The binder covers a patch of a bacterial DUF2442 domain-containing protein where an exposed strand edge lies among short helices and loops, offering backbone groups and a mix of oily and polar side chains.

Target sequence: MLLSISKIDNLGAGKYLLTFNNGKSGTVDCTVLGNEEPAGVFNVLKQADFASKASLEHGTLTWPGELDVAPEYLYFLAFKAESDLQETFMAWGYRK

The starting design is a 63-residue minibinder: RNYDGVRIYVFESLNNGKAVYRIVIESDEGEQVFYVEEEEFEEHREEVIEELVEEFREFLRSQ

A model of the two together, with the target as the first chain:
Amino acid sequence: MLLSISKIDNLGAGKYLLTFNNGKSGTVDCTVLGNEEPAGVFNVLKQADFASKASLEHGTLTWPGELDVAPEYLYFLAFKAESDLQETFMAWGYRK
Amino acid sequence: RNYDGVRIYVFESLNNGKAVYRIVIESDEGEQVFYVEEEEFEEHREEVIEELVEEFREFLRSQ
């Protein structure tokens, strides 16, 4: 099954409650994405007012300027502490 | 951009600290999502799009 987001709830300040097509829901803080290296065009996500402007388009969070984030990466950010998902995250290349 | 009833959306997409192109190709019959490395897409944009549209049409025919 191709992972996608089926529902978003905007919590404000760049935070979202995301529901994925596998039925799991979790919260992500999108402002942290603006701090990744290299940030490039994604530096604007550091600004909470901009990060709060996402919409759900084509199965993921999308911001003005045709910027989005891979659904698998959002899933990782939402659930990265869950012990039963660590093998999945290793397979996706997000963890060693 | 449109190719004979196929809609193409191009997003710059963040994945694990790397920007890639996320290309959504859809029609009334279905949708596919493709990831293309930034350098490849910027250097071969039209050729990549043509190839992905054909792959999408073959996907639809195989349904």

All structures here are modeled, and their effects on binding are estimates untested by experiment. Each step alters the working design, the best so far, and is compared with it. Changes are always in the binder.

Step 1. Does N to L at position 16 make this a better binder?

Prediction: No, a worse one. N16 sits in a loop against target Y73 and Y94, and with leucine the model finds no reliable binding arrangement. Asparagine readily adopts turn conformations, which may matter here. The starting design stays.

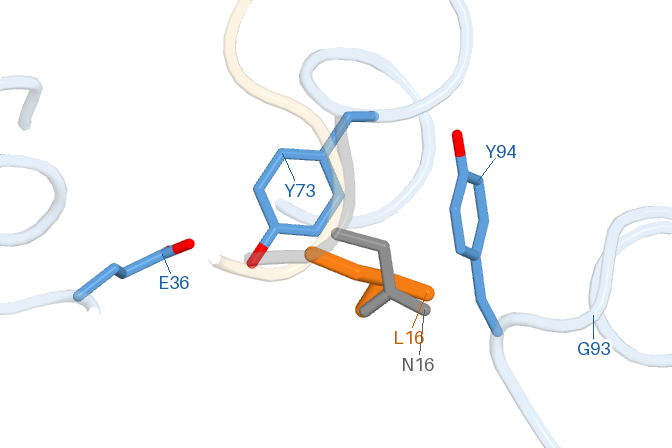
N to L at position 16 near target Y73 and Y94, with the old side chain gray, the new one orange and target residues blue. Dashes in these pictures mark polar contacts in a single prediction; the description keeps to bonds found in a majority of the models.

Step 2. Do Y to D at position 9, V to L at position 10 and L to F at position 14 improve recognition of the target?

Prediction: No, recognition worsens, and the placement becomes uncertain. In the binder's first strand, Y9 rests on target H58, V10 grazes target E66, and L14 nestles against target L33 and F42. Losing a ring or crowding an oily site could each hurt, but the effects cannot be separated. All are dropped.

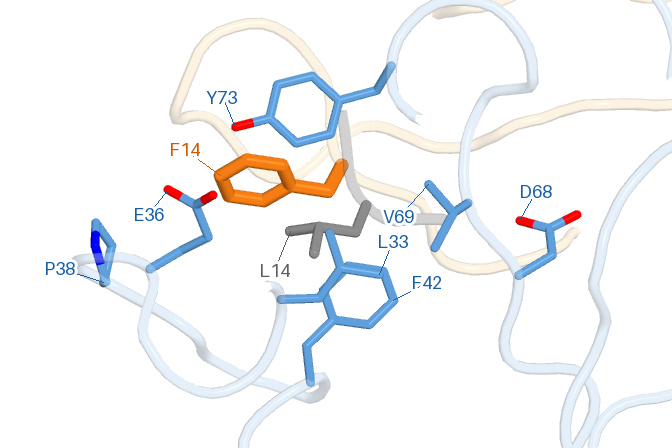
L to F at position 14 near target L33, F42 and Y73.

Step 3. Does the variant with E to D at position 12, R to V at position 22 and E to K at position 31 lose affinity?

Prediction: Yes, a great deal, and no dependable complex emerges. E12 pairs with the target backbone, while E31 only brushes target H58. R22, in the second strand, forms a salt bridge with target D68 and a hydrogen bond to the backbone of target H58. Valine can do neither, a plausible but unisolated cause. None is kept.

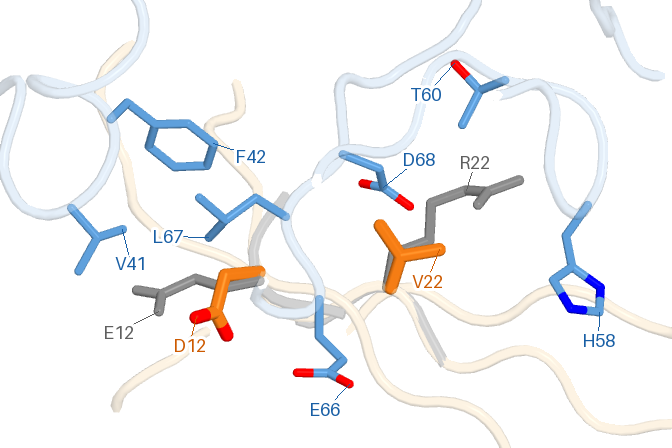
E to D at position 12 and R to V at position 22, laid onto the earlier pose near target V41, H58 and D68.

Step 4. How does E to V at position 12 affect binding?

Prediction: It boosts binding. The backbone hydrogen bonds to target E66 and D68 persist, while side-chain contact shifts from target V41 to F42. Valine favors strands and probably suits this oily spot better than a charged glutamate. V12 enters the working design.

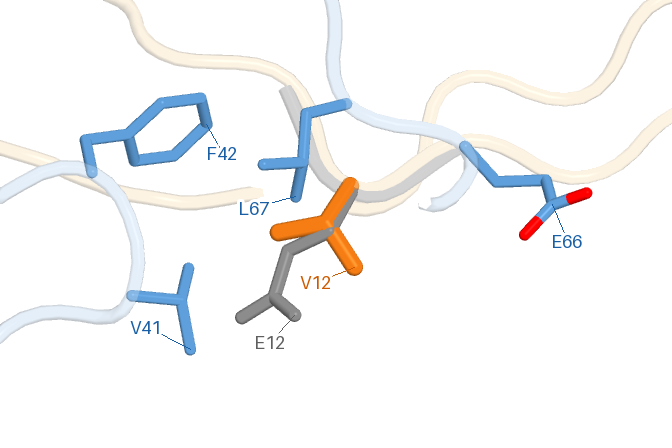
E to V at position 12 near target V41 and F42.

Step 5. Would N to D at position 15 strengthen the binder's grip?

Prediction: No, binding stays roughly where it was. At the end of the first strand, both residues lie against target A70 and Y94 and hydrogen-bond to the latter. Their similar shapes seem to serve equally well. N15 stays.

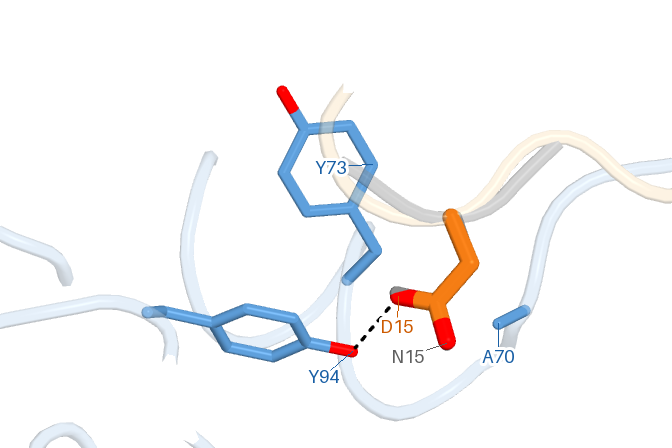
N to D at position 15 near target A70 and Y94.

Step 6. Does E to R at position 26 make a better binder?

Prediction: No, a worse one. Either side chain, on the second strand, only skims target H58, and binder Y35 gains contact with target A70. These contacts do not explain the decline. E26 stays.

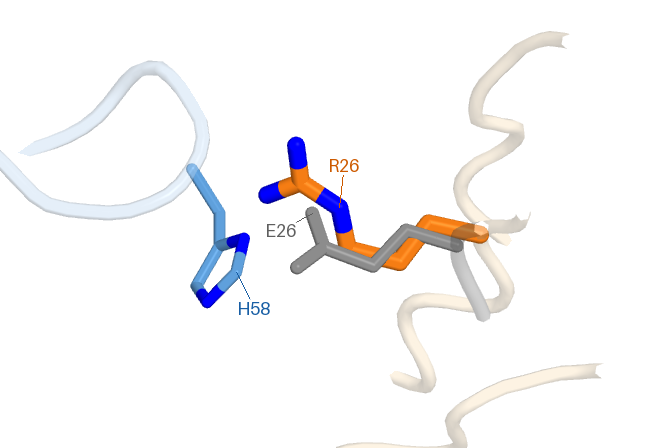
E to R at position 26 near target H58.

Step 7. Does Y to F at position 9 confer improved recognition?

Prediction: No, recognition is essentially unaffected. Both rings rest on target H58, suggesting that the hydroxyl is dispensable. Binder Y35 again reaches target A70, without evident benefit. The change is set aside.

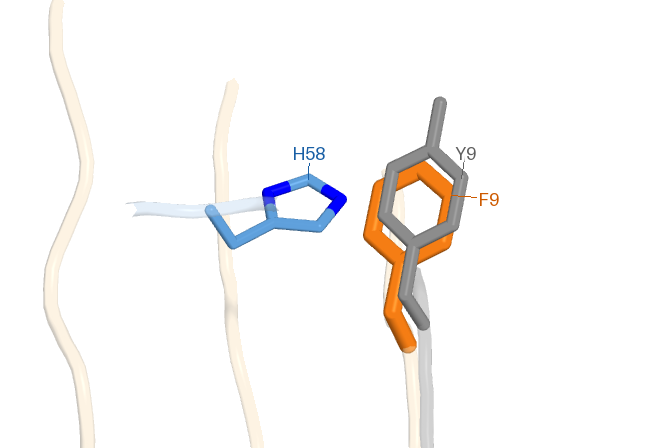
Y to F at position 9 beside target H58.

Step 8. Does the variant with R to F at position 22 lose affinity?

Prediction: Yes, it loses much affinity and has no convincing placement. Phenylalanine offers bulk but neither a charge for target D68 nor a side-chain hydrogen bond for the backbone of target H58. This isolated change points to a need for arginine's polar tip. R22 stays.

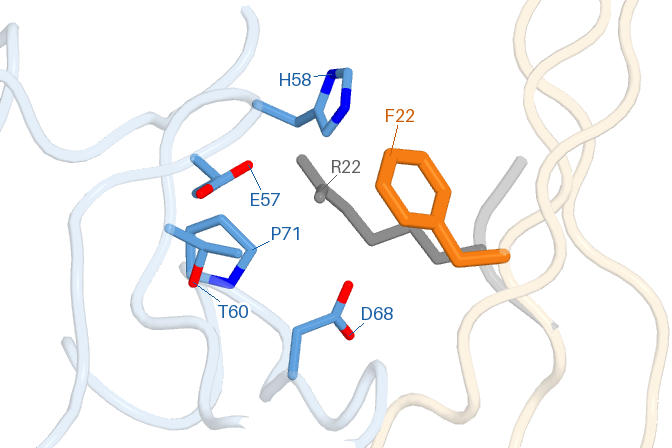
R to F at position 22 near target H58 and D68.

Step 9. What do V to P at position 12, N to G at position 16 and A to R at position 19 do to binding?

Prediction: They erode it. Proline, lacking a backbone NH, loses the hydrogen bond to target E66, keeps the one to D68, and leans on target L67 instead of F42. Glycine nearly gives up target Y73 and Y94. R19 presses on target F42, which alanine hardly reached, and binder S13 switches a hydrogen bond from the target backbone at A70 to D68. The losses may outweigh the new contacts, though no single change can be blamed. All are discarded.

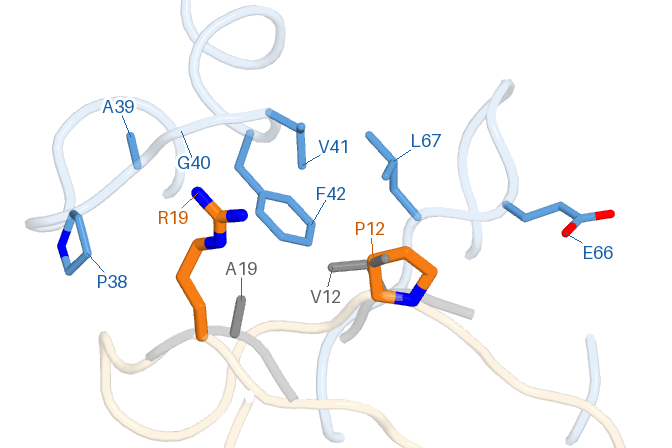
V to P at position 12 and A to R at position 19 near target F42, E66 and L67.

Step 10. Would Y to F at position 9, N to D at position 15 and F to W at position 59 strengthen the grip?

Prediction: Yes, together they strengthen binding. F9 still meets target H58, D15 keeps target A70 and Y94, and binder Y35 gains target A70. Position 59, in the second helix, has no lasting target contact before or after. The first two changes were neutral separately, so tryptophan or the combination may be responsible, but the contacts do not show how. All three join the working design.

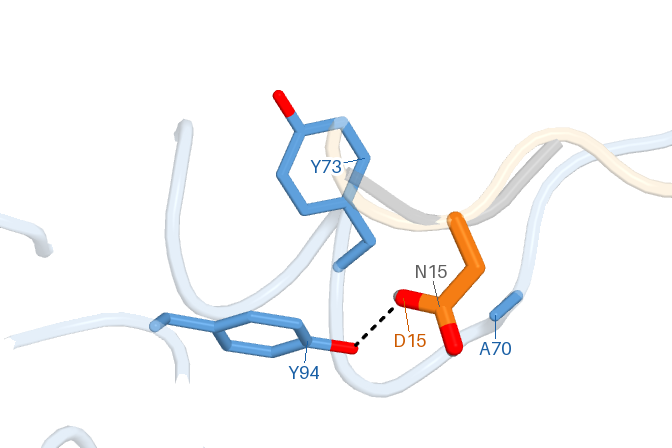
N to D at position 15, one of this step's changes, near target A70 and Y94.

Step 11. Does V to A at position 6 make a better binder?

Prediction: No, a worse one. Neither version of this loop residue stays in touch with the target, so the interface offers no explanation. An effect on the binder's own fold is possible. V6 stays.

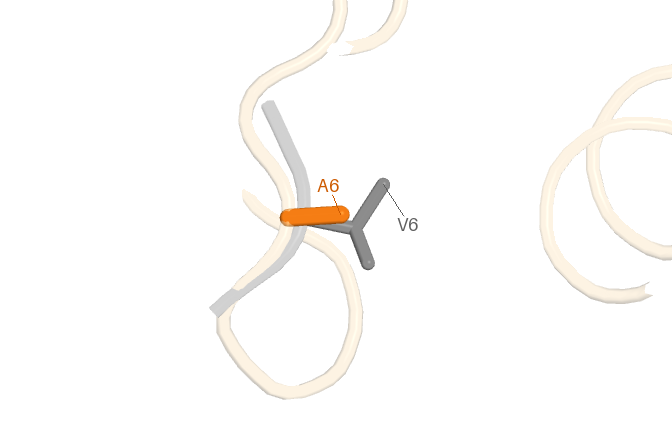
V to A at position 6, with no target residue close enough to draw.

Step 12. Does S to T at position 13 improve recognition?

Prediction: Yes, recognition improves. Threonine keeps serine's hydrogen bond to target D68, gives up one to the backbone of target A70, and fits against target D68, V69 and A70. Its extra methyl group and preference for strands likely repay the lost bond. T13 is carried forward.

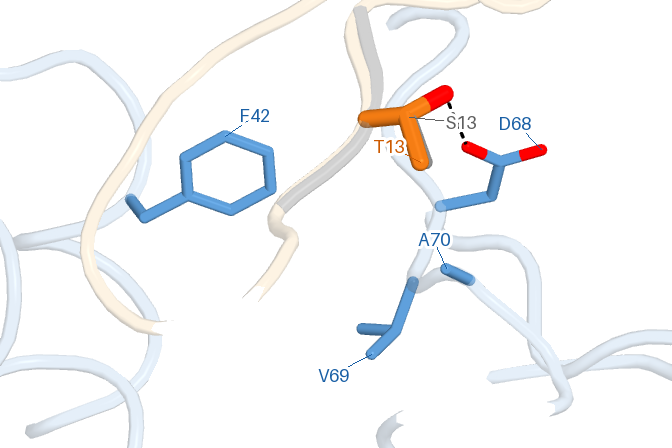
S to T at position 13 near target D68, V69 and A70.

Step 13. Does the variant with R to E at position 22 lose affinity?

Prediction: Yes, severely, and the model cannot place it with confidence. Glutamate would bring a negative charge toward target D68, where arginine makes a salt bridge, and cannot replace the hydrogen bond to the backbone of target H58. As with phenylalanine, the missing positive donor group is the likely problem. R22 remains.

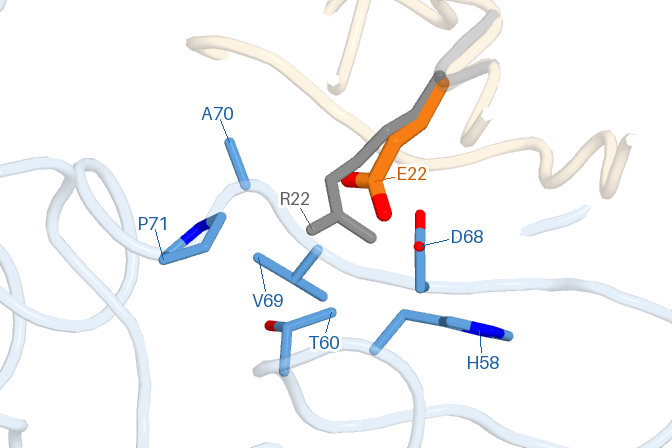
R to E at position 22, laid onto the earlier pose near target H58 and D68.

Step 14. How do L to Y at position 14, E to Q at position 26 and Y to H at position 35 affect binding?

Prediction: They erode it sharply, leaving no trustworthy arrangement. Beforehand, L14 contacts target L33 and F42, E26 grazes target H58, and Y35, on the third strand, rests on target A70. Both variants with a ring at position 14 fare poorly, hinting at limited room, but each carries other changes. None is adopted.

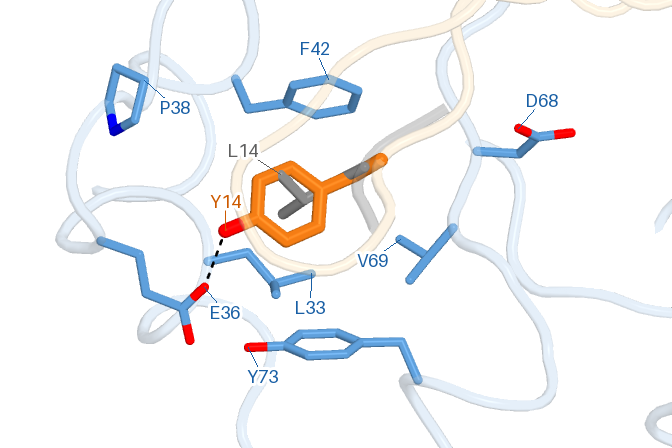
L to Y at position 14 near target L33, F42 and Y73.

Step 15. Would N to P at position 16 strengthen the grip?

Prediction: No, it weakens the grip. The residue keeps target Y73 but trades Y94 for E36, and binder G17 loses its backbone hydrogen bond to target E36. Together with the leucine and glycine variants, this suggests that asparagine supplies both a suitable loop shape and tyrosine contact. N16 stays.

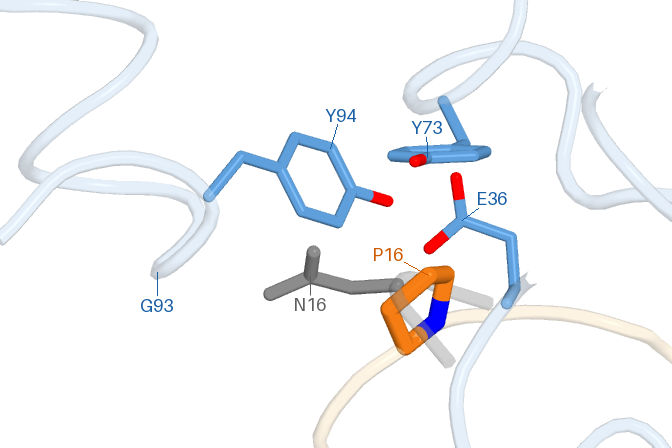
N to P at position 16 near target E36, Y73 and Y94.

Step 16. Does D to R at position 15 make a better binder?

Prediction: No, a far worse one. Arginine keeps target A70 but loses its contact and hydrogen bond with target Y94. Binder L14 gains target Y73 and the N16 backbone bonds to target Y94, but N16 leaves Y73 and binder G17 loses its bond to target E36. The long, positive side chain apparently disturbs a loop that asparagine and aspartate both support. D15 stays.

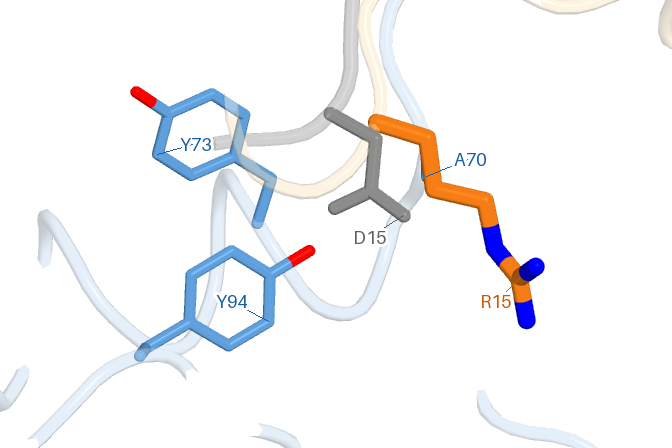
D to R at position 15 near target A70, Y73 and Y94.

The best design overall comes from step 12 and carries F9, V12, T13, D15 and W59. It is predicted to bind far better than the start, with a confidently modeled interface.

Final sequence: RNYDGVRIFVFVTLDNGKAVYRIVIESDEGEQVFYVEEEEFEEHREEVIEELVEEFREWLRSQ

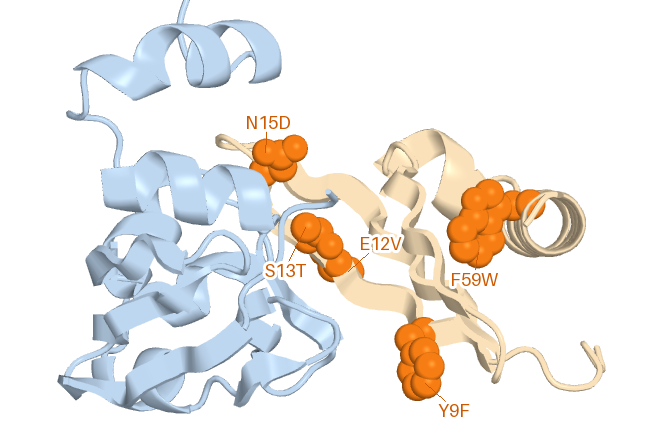
The final complex, with the target pale blue, the binder pale orange and side chains that differ from the start as orange spheres.

For this target, the predictions favor a binder strand whose backbone, at positions 12 and 14, pairs with target E66, D68 and A70. Along it, they favor a ring at 9 against target H58, valine at 12 beside target F42, and threonine at 13 bonding to target D68. Binder F11, never varied, lies across target H58, T62, E66 and D68, while L14 meets oily L33 and F42 on the target. Position 15 suits a short polar residue that bonds to target Y94, followed by N16 against the target's tyrosines and G17 bonding to target E36. Arginine at 22 appears essential for engaging target D68 and the H58 backbone.

The predictions argue against an oily or acidic residue at 22, arginine at 15 or 26, leucine or proline at 16, and alanine at 6. Proline at 12 and rings at 14 are also suspect, though tried only alongside other changes.